# Fitting a minibinder to a Thiothrix AlpA family regulator

The binding site on this AlpA family transcriptional regulator from Thiothrix is a stretch of helix with neighboring loops and strands, where hydrophobic side chains lie among positively charged arginines. A 75-residue helical minibinder covered this surface, and a script changed it step by step, always working from the best design so far, the current lead. All structures and binding outcomes were computed rather than measured.

Target sequence: MDNQSTIYQVTQETRKTGIASIKATLEFAGITSRTTLIAWERTGTFPKRVKLSGQRVGYRWSDLYKWADSLQVVEGEEAA

Starting binder: SNRELKEFIAAFAKLAALYGLEDKIELLKEIHQMLKDLKKSGAANASVLKQLEDLIKKVERDIARMKAERARANQ

In silico complex, binder last:
């Protein structure tokens, strides 16, 4: 009952670089389940994962920030 | 719809296959909950439920394999 992704902060001045773990990605996106993350990726509304090594995957922080920056404000016409 | 659910589960299986051991264990818990919810709601036909059950079995096999690999690496 706390899925407030539309109010997630995207204005931090110091942005992380490199690769986010799955856990960090969930926290950044404001969700609690890996199922939701996979669903979002499938629909094309979330960045594609990157493969690190073996069966390790993550997300580029730069892609996560681009995604967050692209979100539309629910009531606003100020997205431009 | 049942068609959309089947397509989702197939795509989901492909994406989930790349998860590491700890993430797969957590994902398995979520997949079990999804199966339970779909059975309770009646939103999924038998074919969809079977597909999801098959996914559970595959993830369980992957987890068992990965645990064995970790155990051998620790020797």
């Amino acid at each position: 009952m706390d899925n407030q992704s539309t109010i997630y902060q995207v204005t931090q001045e110091t942005r992380k670089t490199g690769i986010a773990s799955i856990k960090a990605t969930l926290e950044f996106a404001g969700i609690t389940s890996r199922t939701t993350l996979i669903a979002w990726e499938r629909t094309g509304t979330f960045p594609k994962r990157v493969k690190l090594s073996g069966q390790r995957v993550g997300y580029r922080w730069s892609d996560l920030y681009k995604w967050a920056d692209s979100l539309q404000v629910v009531e606003g016409e100020e997205a431009a | 719809s049942n068609r959309e659910l089947k397509e989702f589960i197939a795509a989901f299986a492909k994406l989930a296959a790349l998860y590491g051991l700890e993430d797969k264990i957590e994902l398995l818990k979520e997949i079990h909950q999804m199966l339970k919810d779909l059975k309770k709601s009646g939103a999924a036909n038998a074919s969809v439920l079977k597909q999801l059950e098959d996914l559970i079995k595959k993830v369980e096999r992957d987890i068992a394999r990965m645990k064995a690999e970790r155990a051998r690496a620790n020797q």

At the start, the binder's first helix laid F8, F12 and L15 across the target's T35, I38 and A39. The following loop reached the target's Q55 and V57, and the second helix ran past its R34.

## Step 1: F12L and Y19G

Together, F12L and Y19G were a large predicted regression from the starting design. The binder's F12 had rested on target T35 and I38, and its loop residue Y19 on target R34, I38 and V57. Without both rings, the binder could not be placed reliably. Lost packing is a likely cause, though the two effects could not be separated.

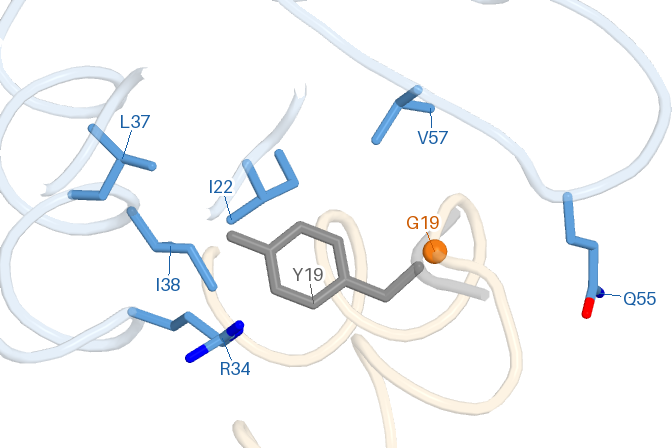
Y19G overlaid on the earlier pose near target R34, I38 and V57, with the old side chain gray, the new residue orange and the target's residues blue. In every panel, a dashed line is a polar contact in that particular model; the text counts only contacts that most of the models share.

## Step 2: D23N

With D23N included, the binder was expected to fall far short of the current lead. D23, in its second helix, had touched target I22 and formed a salt bridge with target R34. Asparagine has a similar shape but no charge, and no dependable pose emerged, suggesting that the charge mattered.

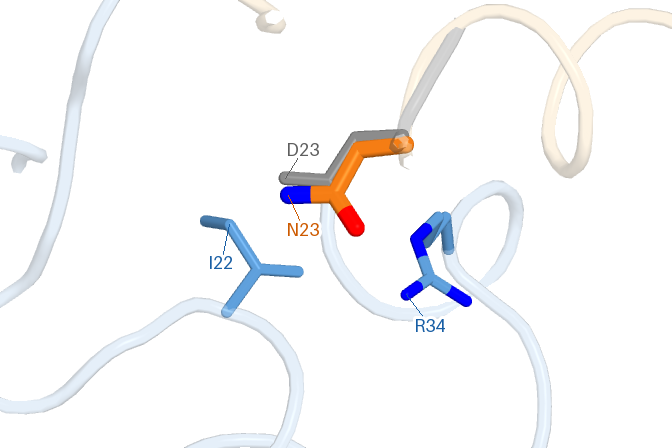
D23N overlaid on the earlier pose, beside target I22 and R34.

## Step 3: Y19L

Building in Y19L made the binder a far looser predicted partner. Its position on the target became uncertain. Leucine is hydrophobic, but probably lacks the reach and flat face that let tyrosine span the target's R34, I38 and V57.

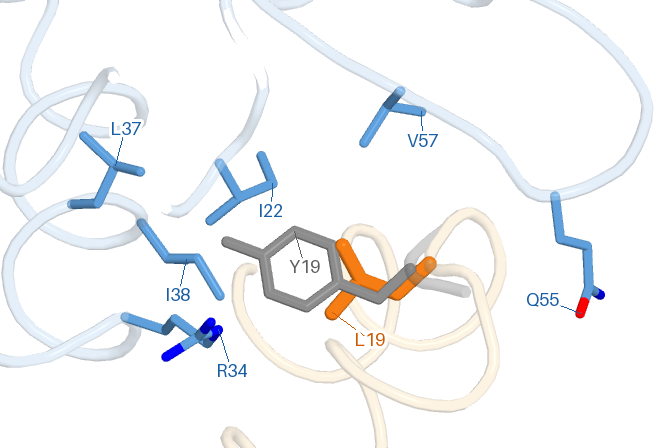
Y19L overlaid on the earlier pose, among target R34, I38 and V57.

## Step 4: L18E

L18E registered as a predicted affinity gain. Leucine, at the end of the binder's first helix, had only grazed the target, whereas glutamate formed a salt bridge with target R49. That charge pair plausibly outweighed the losses nearby: binder L15 gave up its contact with target E41 and its backbone hydrogen bond to R49, while binder Y19 traded target I38 for I22. This variant became the current lead.

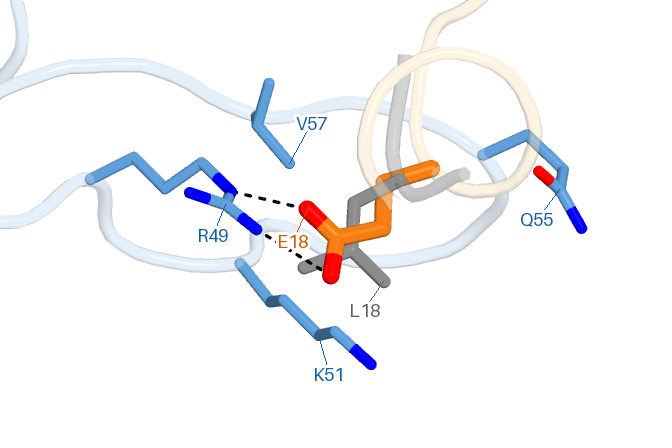
L18E with target R49, K51, Q55 and V57.

## Step 5: D23N

In the model, D23N, now on top of L18E, left the binder far worse at binding. The aspartate had still been paired with target R34, and the neutral amide again gave no reliable pose. The added acid at binder position 18 apparently could not compensate.

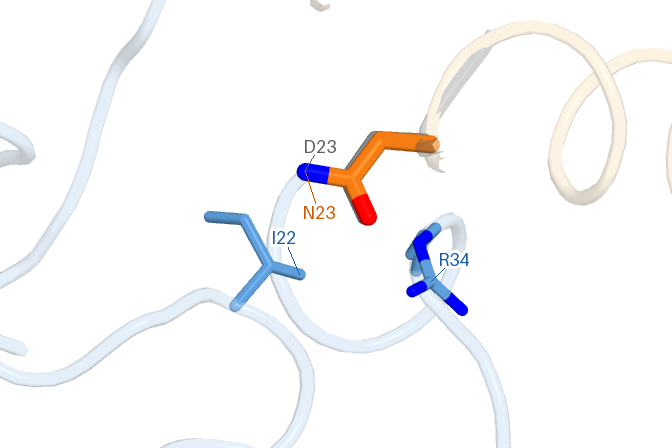
D23N superimposed on the earlier pose, with target I22 and R34.

## Step 6: A11K and D23G

The pairing of A11K and D23G was a steep computed regression from the current lead. No convincing complex formed. Glycine removed the acid facing target R34 and may have loosened the second helix, while lysine put a positive charge where alanine had brushed target I38 and R42. Either change could have hurt.

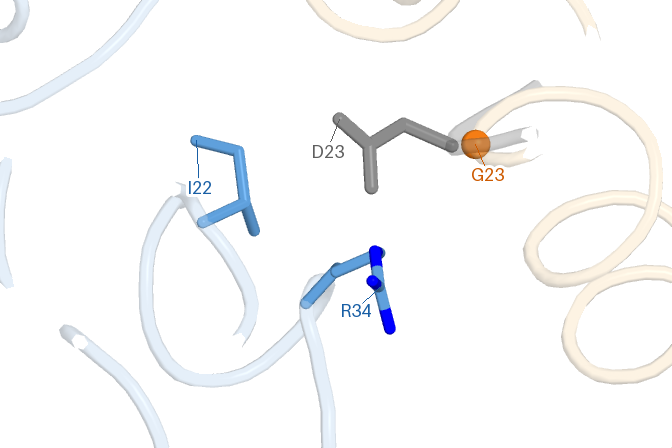
D23G overlaid on the earlier pose, next to target I22 and R34.

## Step 7: A17I

Carrying A17I, the binder was predicted to track the current lead closely. Both side chains at this first-helix position merely skimmed target Q55, so the extra hydrophobic bulk seemingly had nothing to settle against. The change was not kept.

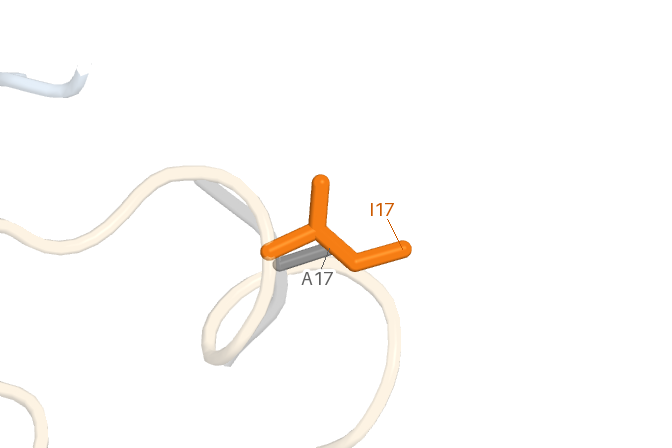
A17I, with no target residue close enough to be drawn.

## Step 8: E7W and E30S

Introducing E7W and E30S gave the target a much looser partner in the prediction. In the binder's first helix, E7 had formed a salt bridge with target R42. In its second, E30 had hydrogen bonded to the backbone of target R34 and T35, and to the T35 side chain. Both acids went at once and the pose became doubtful, so neither change can take the blame alone.

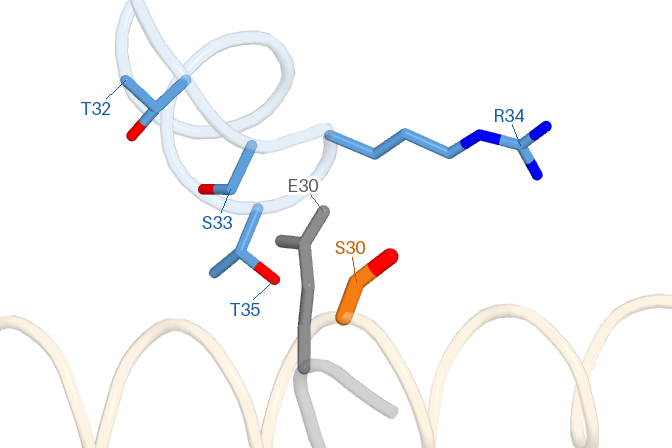
E30S with target T32, S33, R34 and T35.

## Step 9: F8M

F8M came up as a gain in modelled affinity. Methionine, in the binder's first helix, lay against target A39 and R42 just as phenylalanine had, so the contacts do not explain the result. A flexible chain may simply fit there better than a rigid ring. F8M joined L18E in the current lead.

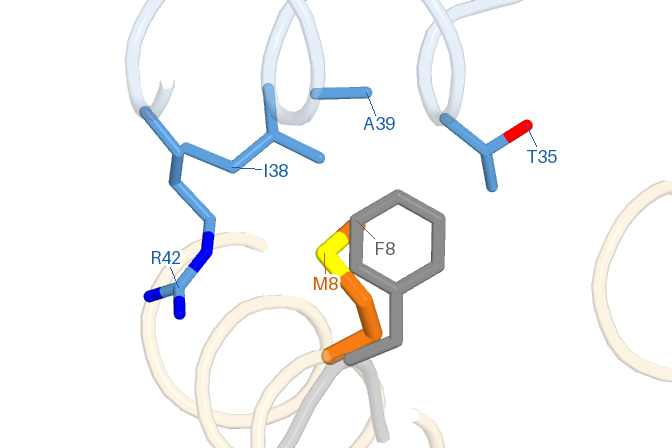
F8M with target T35, I38, A39 and R42.

## Step 10: E30N

E30N appeared to leave the modelled binder much worse at holding the target. Glutamate had sat at the start of a target helix, by R34 and T35, where exposed backbone NH groups generally welcome a negative charge. Asparagine, shorter and neutral, probably could not reproduce those hydrogen bonds, and no clear pose was found.

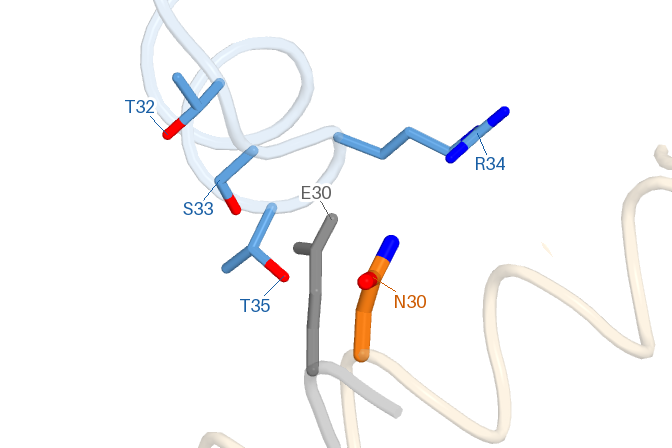
E30N beside target T32, S33, R34 and T35.

## Step 11: E30Q

For E30Q, the prediction was a large regression from the current lead. Glutamine has the length to reach target R34 and T35, yet the binder's placement was unreliable. This points to a need for the charged carboxylate itself, with both oxygens accepting hydrogen bonds.

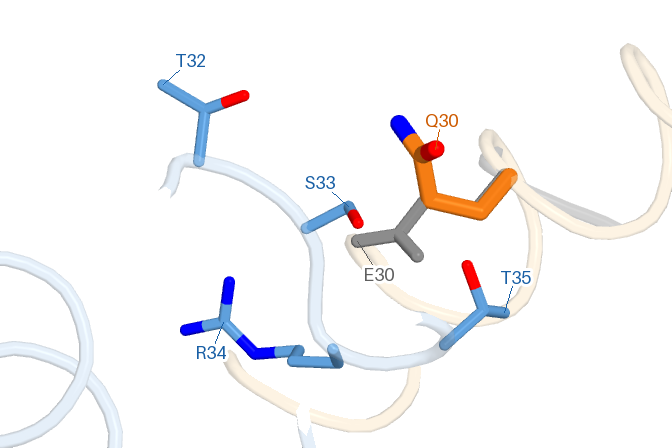
E30Q overlaid on the earlier pose, by target S33, R34 and T35.

## Step 12: E30T

With E30T in place, the binder was expected to underperform the current lead badly. The model could not settle on a complex. Threonine offers a hydroxyl, but on a short, uncharged side chain that presumably cannot replace glutamate's bonds to target R34 and T35.

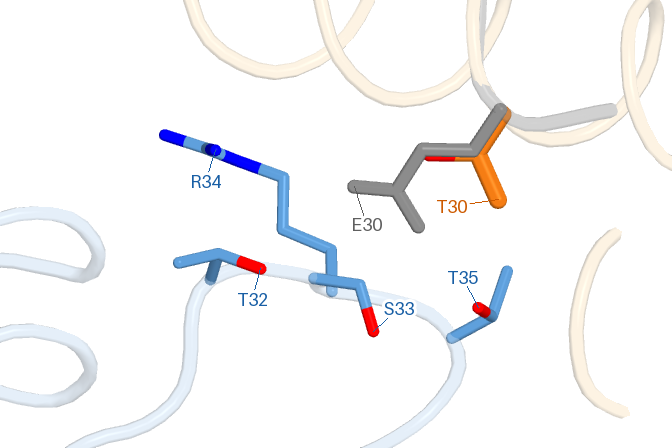
E30T superimposed on the earlier pose, near target S33, R34 and T35.

## Step 13: E30Y

Engineering in E30Y produced a far weaker predicted partner. Again there was no trustworthy pose. Tyrosine is neutral like the other replacements, and its bulky ring may also suit the polar site at target S33, R34 and T35 poorly.

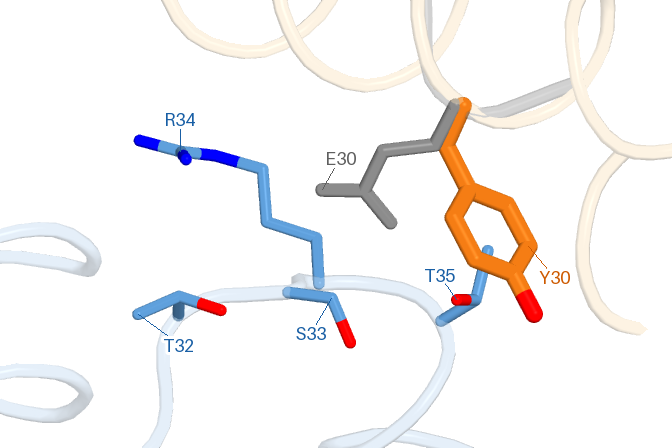
E30Y overlaid on the earlier pose, against target S33, R34 and T35.

## Step 14: G20L

G20L was flagged as a predicted affinity loss. The glycine in the binder's loop had made a backbone-to-backbone hydrogen bond with target Q55. Leucine lost that bond and leaned on target R56 instead. Glycine can adopt backbone angles that other residues resist, and the bond may depend on that freedom.

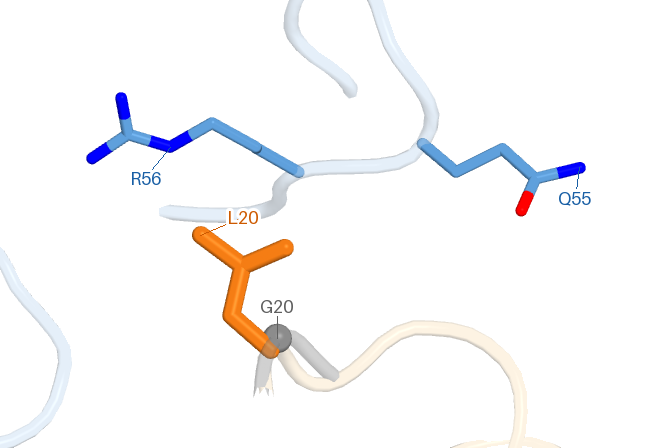
G20L with target Q55 and R56.

## Step 15: E26D and M66I

In the model, E26D with M66I left the binder worse at binding. In its second helix, D26 kept the contact with target R34 and added a salt bridge, while position 66, in the third helix, still hardly reached target Q55. Binder E30 also gained a salt bridge to R34 but lost its hydrogen bond to the target's T35 side chain. That bond may have been worth more than the new charge pairs, though neither change was tested alone.

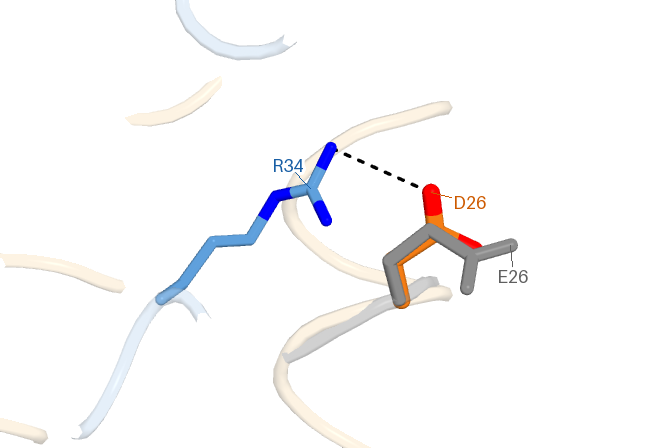
E26D beside target R34.

## Step 16: F12I and L15A

Together, F12I and L15A were a large computed improvement on the current lead. In the binder's first helix, I12 kept the contacts with target T35 and I38, while A15 stayed on I38 and let go of target R49. Binder M8 and L27 both gained contact with I38, M8 left target R42, and binder A17 gained a backbone hydrogen bond to target Q55.

The smaller side chains may have let the binder settle more closely around the target's I38. The credit belongs to the pair, and both were carried forward.

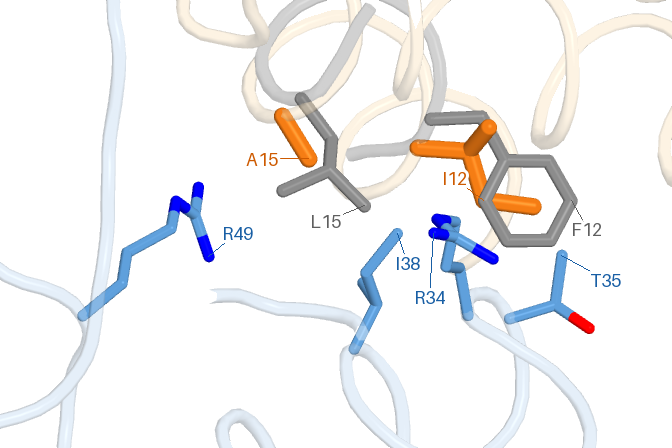
F12I and L15A with target R34, T35, I38 and R49.

## Step 17: A17W and E30Y

With A17W and E30Y included, the binder was predicted to trail the current lead by a wide margin. Its W17 made no lasting target contact, and the backbone bond to target Q55 disappeared. Its Y30 touched only target S33, with none of glutamate's hydrogen bonds, and its L27 slipped off target I38. Step 13 suggests that E30Y could account for much of the loss, leaving the effect of A17W uncertain.

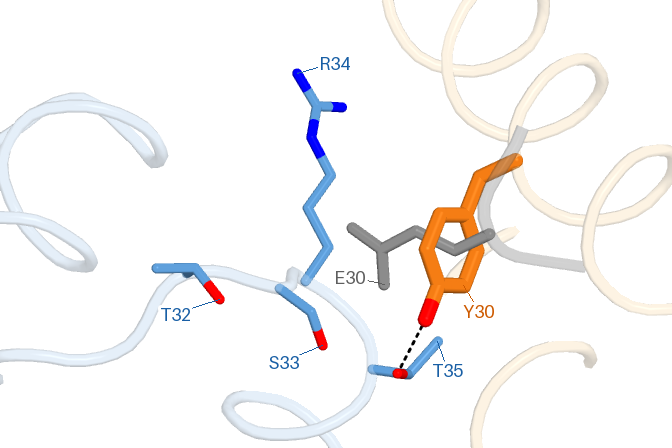
E30Y with target T32, S33, R34 and T35.

## What this target wants from a binder

The best design came from step 16. It carried F8M, F12I, L15A and L18E, had a confidently modelled interface, and was predicted to bind far better than the start.

Final binder: SNRELKEMIAAIAKAAAEYGLEDKIELLKEIHQMLKDLKKSGAANASVLKQLEDLIKKVERDIARMKAERARANQ

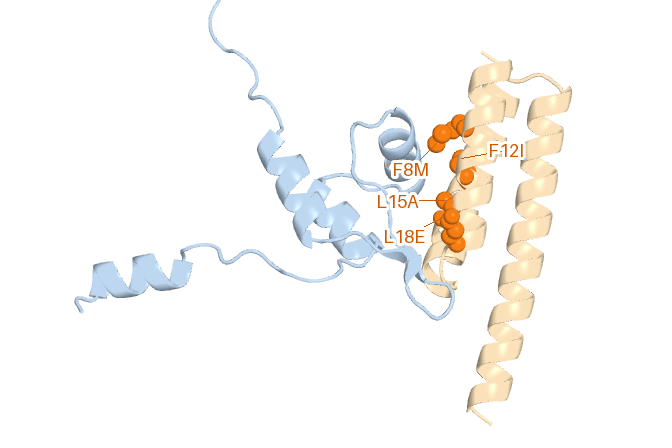
The final complex, with the target pale blue, the binder pale orange and the side chains that differ from the start as orange spheres.

The predictions favored well-placed acids on the binder: glutamate at 30 for the backbone of target R34 and T35, aspartate at 23 for the R34 side chain, and glutamate at 18 for target R49. Binder E7 also paired with target R42, though it was never changed alone.

Around the target's I38, they favored nonpolar side chains of modest size: methionine at binder position 8, and isoleucine at 12 combined with alanine at 15. In the binder's loop, they preferred tyrosine at 19 for broad packing and glycine at 20 for the backbone bond to target Q55.

The predictions argued against neutral residues at binder positions 23 and 30, even look-alike amides, and against shrinking Y19 or enlarging G20. Extra salt bridges were no guarantee of stronger predicted binding when an existing hydrogen bond was lost along the way.